Side-chain replacements in a nanobody against a fungal A/B barrel protein

The target is a stress-response A/B barrel domain-containing protein from the fungal group leotiomyceta. Its site consists mainly of two helical stretches and the adjoining loops.

Target sequence: MASKQIHRVTMFKIPSPVDQKRLIDLYRGLPDRALKDGKRYILSAAVGPTFDDARNQGYTLAAFTMFETEDDMKYYDEQCSEHAEIKKLARSLQIPKPMMVYFQNAL

Starting nanobody sequence: QVQLQESGGGLVQAGGSLRLSCVASGRTSDLNGMVWFRQAPGKERKFVAAIDNEDIYYAESVKGRFTISRDNAKNTVHLQMNSLKPEDTAVYYCHSRGYSSDDQYWGKGTQVTVSS

Predicted starting complex, target first:
């Protein structure tokens, strides 16, 4: 059966590796620290600096998070304190709005 | 309040060397890492090298040719630039942020010109 899980990709244009590391540190251990109703709800997370590639369009940091449901991603966006800290830091860096897409695996 | 001042730029032949310095003054204990950027005419500002505590970063285009170092006693960061190429021609800026304020601090820049 096709997965209903939500895959979320967020791409950042952060020129300084120092700033990239600050944001990476907030993603470290995110599935273990972030709770919904006292339980883990982020199925997996990955984050890293992008490799130098002509196709990267200036994006320097990529993040991936996965959720069981769209409701879980809504909680992530609207109520999760751990994600709120990530957004606060990103906003303070005075960088362009990140690109964010989310999808279900069509395969 | 922090001021950053670059020095050491100039004109040099390809294959030559220059040593840039960035001196920080003011409330320097509030600074995050120190970062070098460069901007060629008509181009976006690009990352060159950074030092943050023991972590050192280089852009791929300068690895093996440039070395960043810090003198904490003088609140100074150096960028040793060896084997310079014409494509290294740019205004070089040093940059930092405040831990408590997240303010950005930029130097006024120092011109590096590499002739063939």
């Amino acid at each position: 059966m096709a997965s209903k899980q939500i895959h979320r990709v967020t791409m950042f244009k952060i020129p300084s590796p120092v700033d990239q590391k600050r944001l990476i540190d907030l993603y470290r251990g995110l599935p273990d620290r972030a709770l919904k109703d006292g339980k883990r709800y982020i199925l997996s997370a990955a984050v890293g600096p992008t490799f130098d590639d002509a196709r990267n369009q200036g994006y320097t940091l990529a993040a991936f998070t996965m959720f069981e449901t769209e409701d879980d991603m809504k909680y992530y966006d609207e109520q999760c304190s751990e994600h709120a800290e990530i957004k606060k830091l990103a906003r303070s860096l005075q960088i362009p709005k990140p690109m964010m897409v989310y999808f279900q695996n069509a395969l | 309040q922090v001021q950053l001042q670059e020095s050491g730029g100039g004109l040099v032949q390809a294959g030559g060397s220059l040593r840039l310095s960035c001196v920080a003054s003011g409330r320097t204990s509030d600074l995050n890492g120190m970062v070098w950027f460069r901007q060629a005419p008509g181009k976006e500002r690009k990352f060159v090298a950074a030092i943050d505590n023991e972590d050192i970063y280089y852009a791929e285009s300068v690895k093996g040719r440039f070395t960043i170092s810090r003198d904490n006693a003088k609140n100074t960061v150096h960028l040793q630039m060896n084997s310079l190429k014409p494509e290294d021609t740019a205004v070089y800026y040093c940059h930092s942020r405040g831990y408590s304020s997240d303010d950005q601090y930029w130097g006024k820049g120092t011109q590096v010109t590499v002739s063939s």

Residues are numbered sequentially along each chain, without an antibody numbering scheme. All complexes are computed models, and the binding outcomes are predictions drawn from them rather than measurements.

In the starting design, nanobody framework residues Phe37 and Phe47 cover target Pro15, Ser16 and Pro17. CDR2 meets target Pro17 and Val18, while CDR3 reaches Asp19, Arg22 and the stretch from Ser92 to Gln94.

The first design changes CDR3 Asp102 to Ser. The aspartate forms a salt bridge with target Arg22 and a hydrogen bond with Ser92. Predicted binding improves, and Ser102 enters the running best. The serine only grazes target Ser92 and Gln94, but binder Arg97 no longer lies close to Arg22. Relief of that repulsion may outweigh the lost salt bridge.

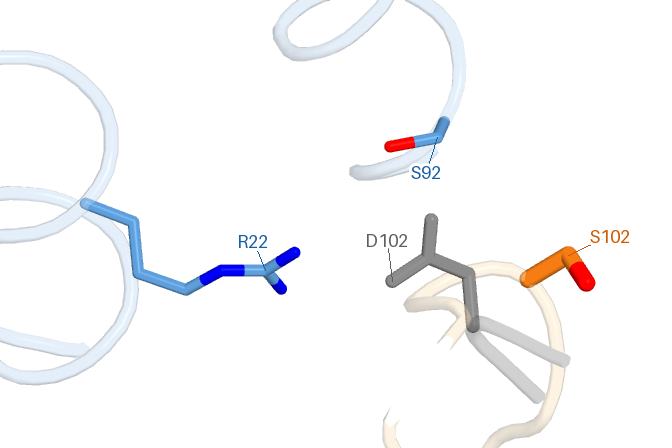
Asp102 to Ser, with the old side chain in gray, the new one in orange, and target Arg22 and Ser92 in blue. In every panel, a dashed line is a polar contact in that particular model; the text goes by what most predictions agree on, which may be fewer bonds.

The next design combines Tyr57 to Val in CDR2 with Ser101 to His in CDR3. Tyr57 rests on target Pro17, whereas Ser101 has no stable contact. Checked in silico, the pair looks like a major downgrade. No reliable complex emerges. Valine may be too short to cover Pro17, or histidine may crowd the interface, but the effects cannot be separated.

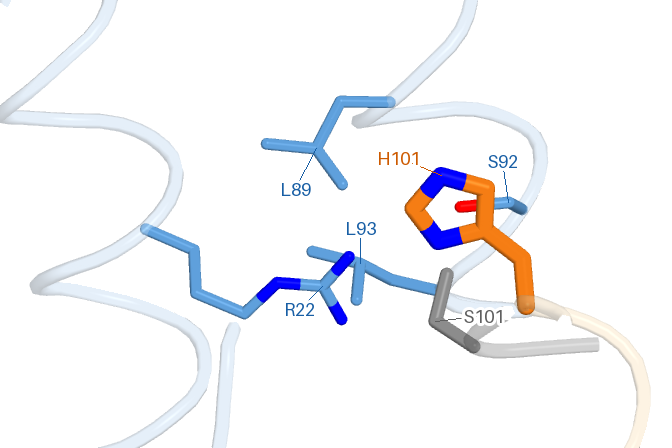
Ser101 to His, overlaid on the earlier pose near target Arg22, Leu89, Ser92 and Leu93.

Here Asn32 to Leu is examined, at a CDR1 position that lightly touches target Val18 and Arg22. Predicted binding is greatly diminished. Leucine lies against Arg22, while binder Arg97 is again near that like charge and shifts its hydrogen bond from the backbone of target Leu93 to that of Ser92. This disturbance may explain the loss.

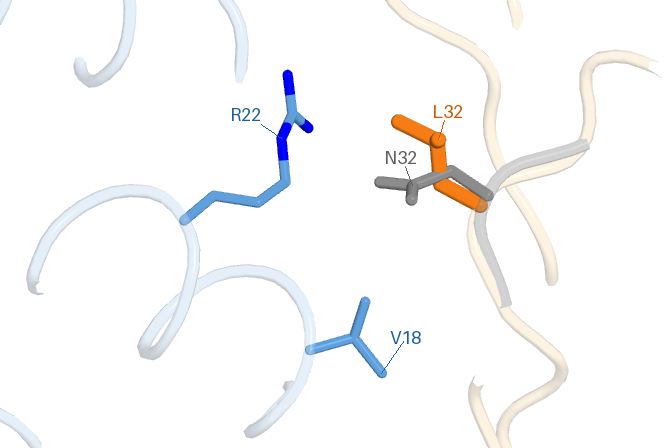
Asn32 to Leu beside target Val18 and Arg22.

Another design pairs Ser100 to Tyr with Ser102 to Asp in CDR3. Ser100 has no lasting contact, and Ser102 skims target Ser92 and Gln94. Swapping in both is expected to leave a much weaker binder. Tyr100 finds no partner, and Asp102 restores its original contacts along with the close approach of binder Arg97 to target Arg22. The reversion probably accounts for some of the loss, given the first design.

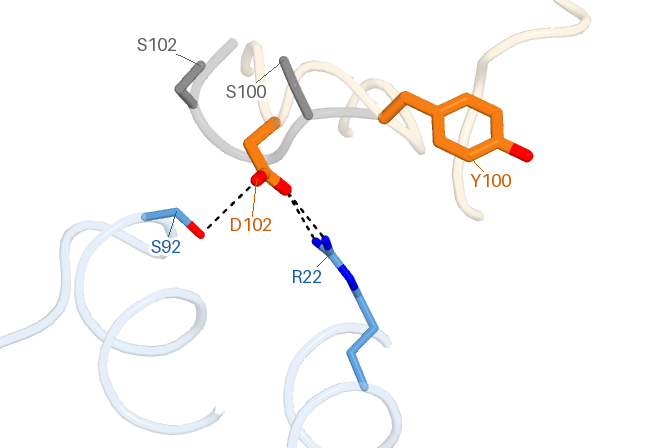
Ser102 to Asp and Ser100 to Tyr, with target Arg22 and Ser92.

In CDR2, Asp52 to Trp replaces a side chain that sits against target Val18. Computed binding deteriorates sharply. The nanobody cannot be placed with confidence, which suggests that there is too little room here for an indole ring.

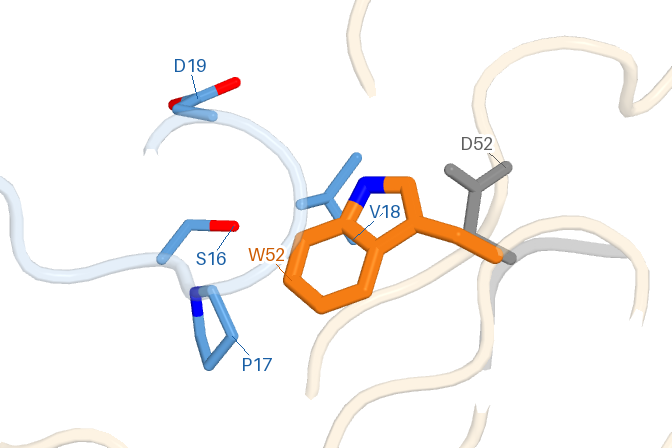
Asp52 to Trp, overlaid on the earlier pose near target Ser16, Pro17, Val18 and Asp19.

Asp55 to His in CDR2 comes with Tyr99 to His in CDR3. The old residues brush target Lys21 and Arg22, respectively. In silico this looks like a wash, and the running best stands. His55 leans on Lys21, binder Glu54 gains a salt bridge to it, and CDR3 adds contacts with target Gln94. These gains may be offset because His99 has no steady partner and binder Asp52 leaves target Val18.

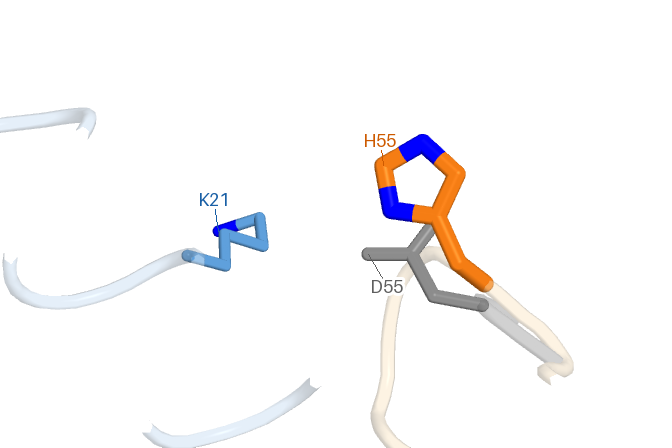
Asp55 to His beside target Lys21.

Ala50 to Leu and Asp52 to Asn are examined together in CDR2. Both old residues touch target Val18, the alanine only faintly. Modelled binding is severely diminished, and no dependable pose is found. Crowding by leucine is plausible, although the lost charge at position 52 could also matter.

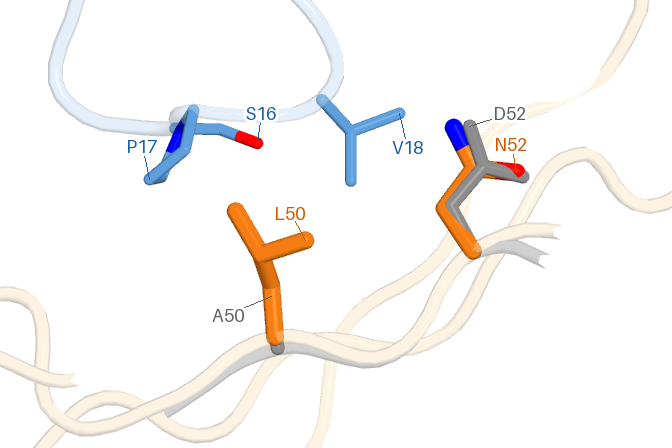
Ala50 to Leu and Asp52 to Asn, overlaid on the earlier pose near target Ser16, Pro17 and Val18.

Asn32 to Asp puts a charge on the CDR1 residue that grazes target Val18 and Arg22. The replacement is predicted to leave a far weaker binder. Asp32 does form a salt bridge with Arg22, so the contacts do not explain the result.

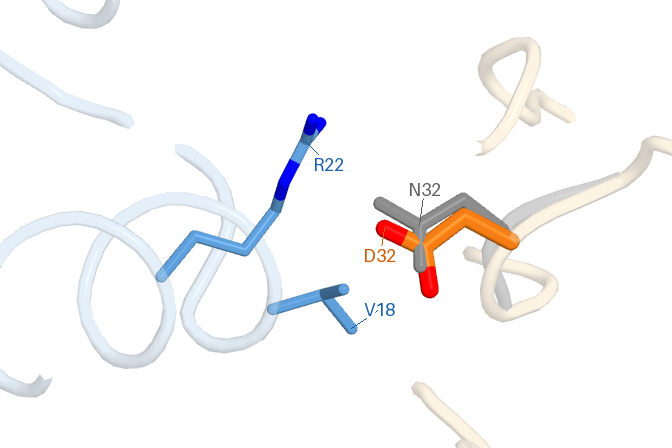
Asn32 to Asp beside target Val18 and Arg22.

Also in CDR1, Val35 to Thr alters a residue in marginal contact with target Ser16 and Val18. Predicted binding deteriorates markedly. Threonine forms a hydrogen bond with Ser16, but that bond may not repay the cost of removing water from a hydroxyl near Val18.

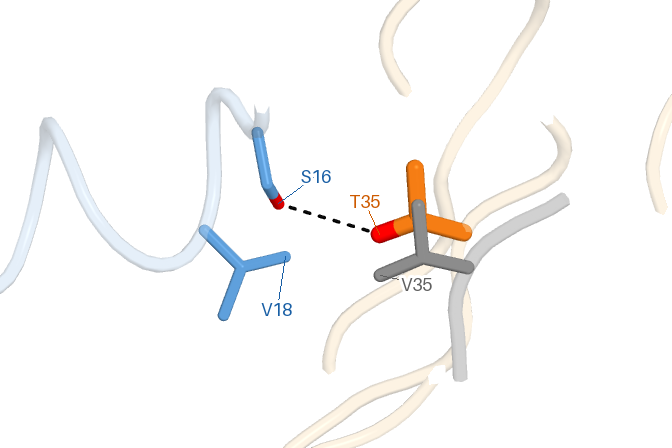
Val35 to Thr beside target Ser16 and Val18.

The next design combines Asn32 to Asp with Gln104 to Pro. Asn32 lightly touches target Val18 and Arg22, and Gln104 in CDR3 forms a hydrogen bond with target Gln94. Checked computationally, the pair looks like an upgrade, and both replacements join the running best. Asp32 pairs with Arg22 despite lying near the like charge of target Asp19, Pro104 rests against Gln94, and the backbone of binder Tyr99 gains a hydrogen bond with Arg22. Since Asp32 alone fares badly, proline makes the difference in this background, perhaps by stiffening CDR3 in a suitable shape. Its effect without Asp32 is untested.

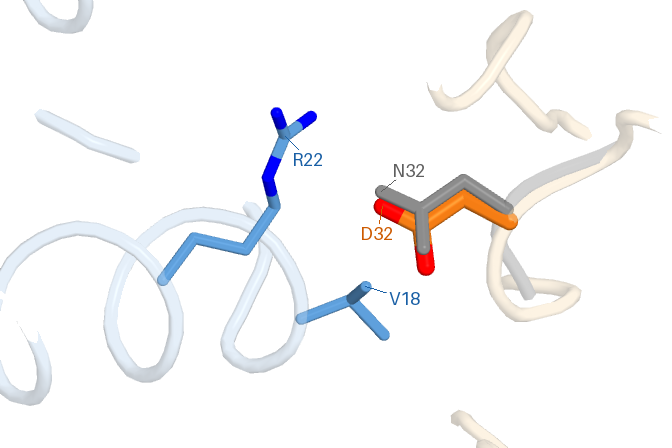
Asn32 to Asp in the paired design, with target Val18 and Arg22.

Here Tyr57 to Trp is examined, at the CDR2 position covering target Pro17. Predicted binding is enhanced, and Trp57 is carried forward. The larger ring spans target Pro17, Val18 and Lys21, while binder Asp52, Glu54 and Asp55 all gain salt bridges with Lys21. Asp52 leaves Val18, and binder Asp32 is no longer close to target Asp19. Broader nonpolar contact and better charge pairing probably both contribute.

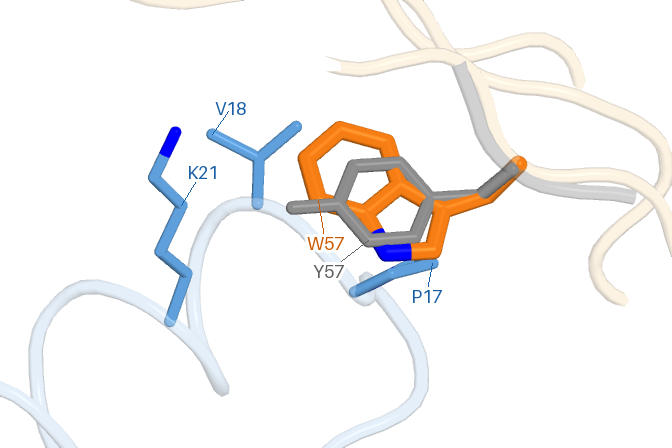
Tyr57 to Trp beside target Pro17, Val18 and Lys21.

Ser102 to Lys replaces a CDR3 serine that now forms hydrogen bonds with target Arg22 and Ser92. Swapping in lysine is expected to leave an about equally good binder, so serine stays. The long side chain lies along target Leu89 and Ser92, and binder Asp52 gains a salt bridge with Arg22. This may balance the loss of hydrogen bonds from binder positions 99 and 102, and of contact between binder Val35 and target Val18.

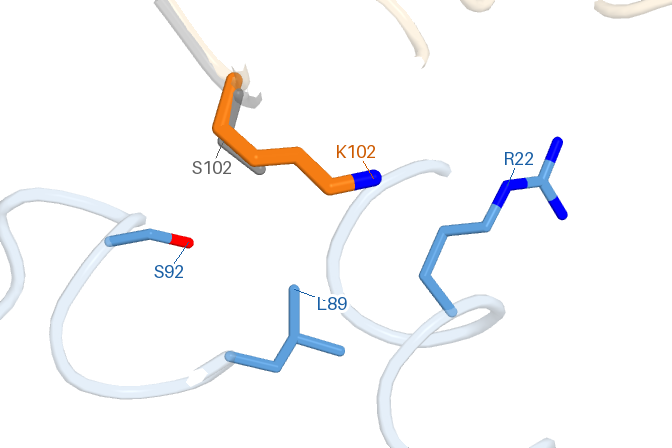
Ser102 to Lys beside target Arg22, Leu89 and Ser92.

Arg97 to Val changes a CDR3 residue that forms a salt bridge with target Asp19, lies against Leu93, and donates hydrogen bonds to Gln94 and the Leu93 backbone. Computed binding deteriorates steeply, with no trustworthy pose. A short, uncharged valine presumably cannot link the two helices as arginine does.

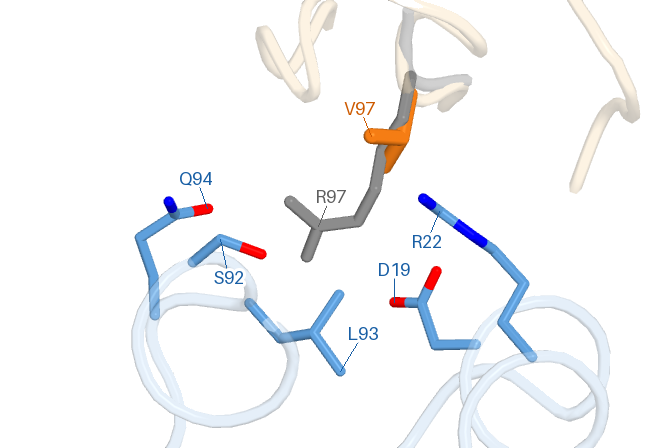
Arg97 to Val, overlaid on the earlier pose near target Asp19, Arg22, Ser92, Leu93 and Gln94.

Ala50 to Leu is next paired with Ser102 to Thr. Ala50 now sits against target Pro17, and Ser102 bonds with target Arg22 and Ser92. In silico this looks like a large downgrade. The nanobody adopts a different pose, with Leu50 on target Arg91 and Thr102 lacking a stable contact. Both designs containing Leu50 lose the original pose, which hints at limited space there, although neither isolates that replacement.

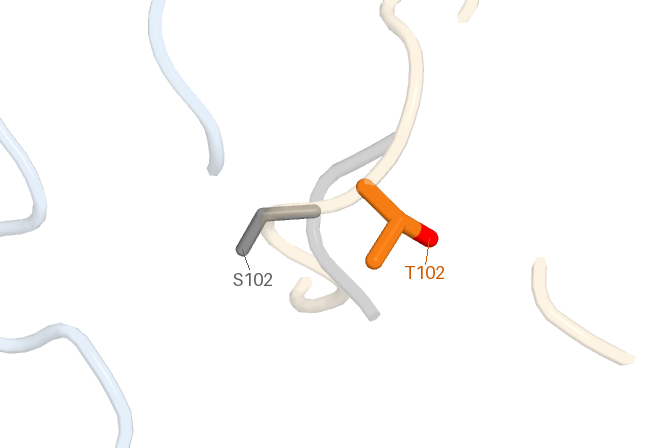
Ser102 to Thr, with the previous binder overlaid on the new pose and no target residue near enough to draw.

Glu54 to Gln is examined at a CDR2 position that forms a salt bridge with target Lys21. Predicted binding is essentially unaffected, and Glu54 is retained. Glutamine keeps a hydrogen bond to Lys21, which probably suffices while binder Asp52 and Asp55 supply the charge.

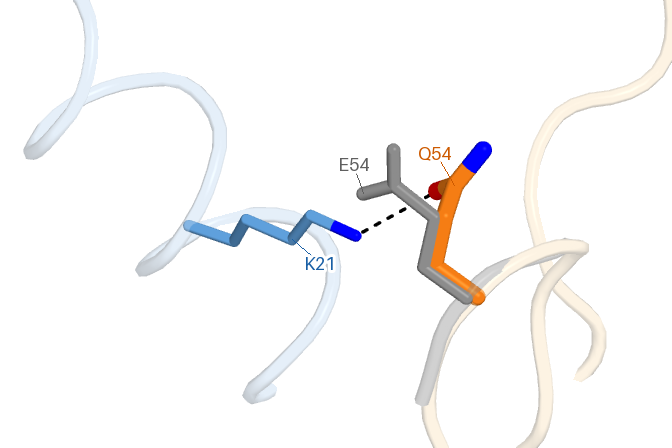
Glu54 to Gln beside target Lys21.

Tyr99 to Pro accompanies Pro104 to Leu in CDR3. The Tyr99 backbone bonds with target Arg22, and Pro104 contacts target Gln94. Together the replacements are predicted to leave a much weaker binder. Leu104 still touches Gln94, but Pro99 has no steady contact, binder Ser102 loses its hydrogen bonds, and binder Arg97 trades its bond with Gln94 for one with the target Ser92 backbone. Relocating the proline may reshape the loop, though neither replacement can be blamed alone.

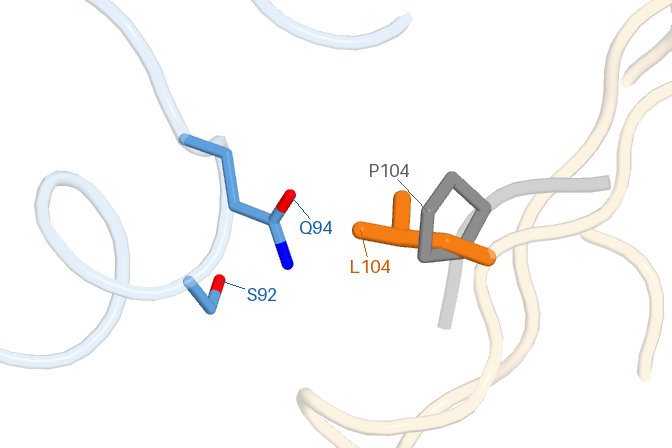
Pro104 to Leu beside target Ser92 and Gln94.

The best design overall carries Asn32 to Asp, Tyr57 to Trp, Asp102 to Ser and Gln104 to Pro. Its interface is modelled with confidence, and its predicted binding is far better than that of the starting nanobody.

Final sequence: QVQLQESGGGLVQAGGSLRLSCVASGRTSDLDGMVWFRQAPGKERKFVAAIDNEDIWYAESVKGRFTISRDNAKNTVHLQMNSLKPEDTAVYYCHSRGYSSSDPYWGKGTQVTVSS

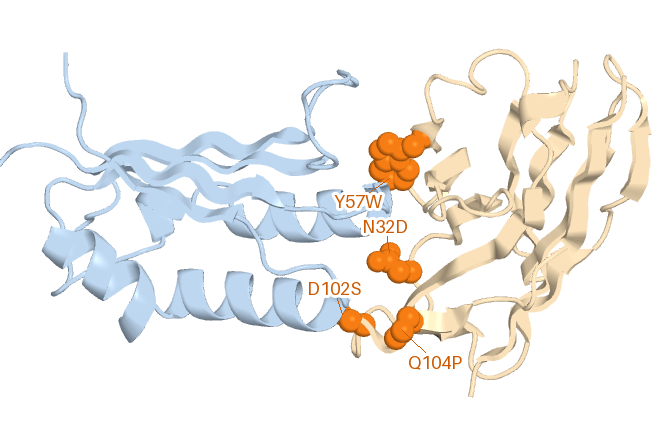
The final complex, with the target in pale blue, the binder in pale orange and the side chains that differ from the start as orange spheres.

The predictions favor a binder that covers target Pro15 through Val18 with nonpolar side chains: Phe37, Phe47, the compact Val35 and Ala50, and a large aromatic at position 57, where tryptophan outperforms tyrosine. Acidic residues at binder positions 52, 54 and 55 surround target Lys21, although position 54 tolerates glutamine. Binder Arg97 appears central, joining target Asp19 to Leu93 and Gln94. At binder position 102, serine is preferred to aspartate and lysine is tolerated, while Asp32, facing target Arg22, is favored only when accompanied by Pro104.

The predictions argue against leucine at binder position 32, threonine at 35, tryptophan at 52 and valine at 97. Less certainly, because they come in pairs, leucine at 50, valine at 57 and moving the CDR3 proline from 104 to 99 are also disfavored. An added salt bridge or hydrogen bond does not by itself ensure better predicted binding, and arrangements that bring binder Arg97 close to target Arg22 appear best avoided.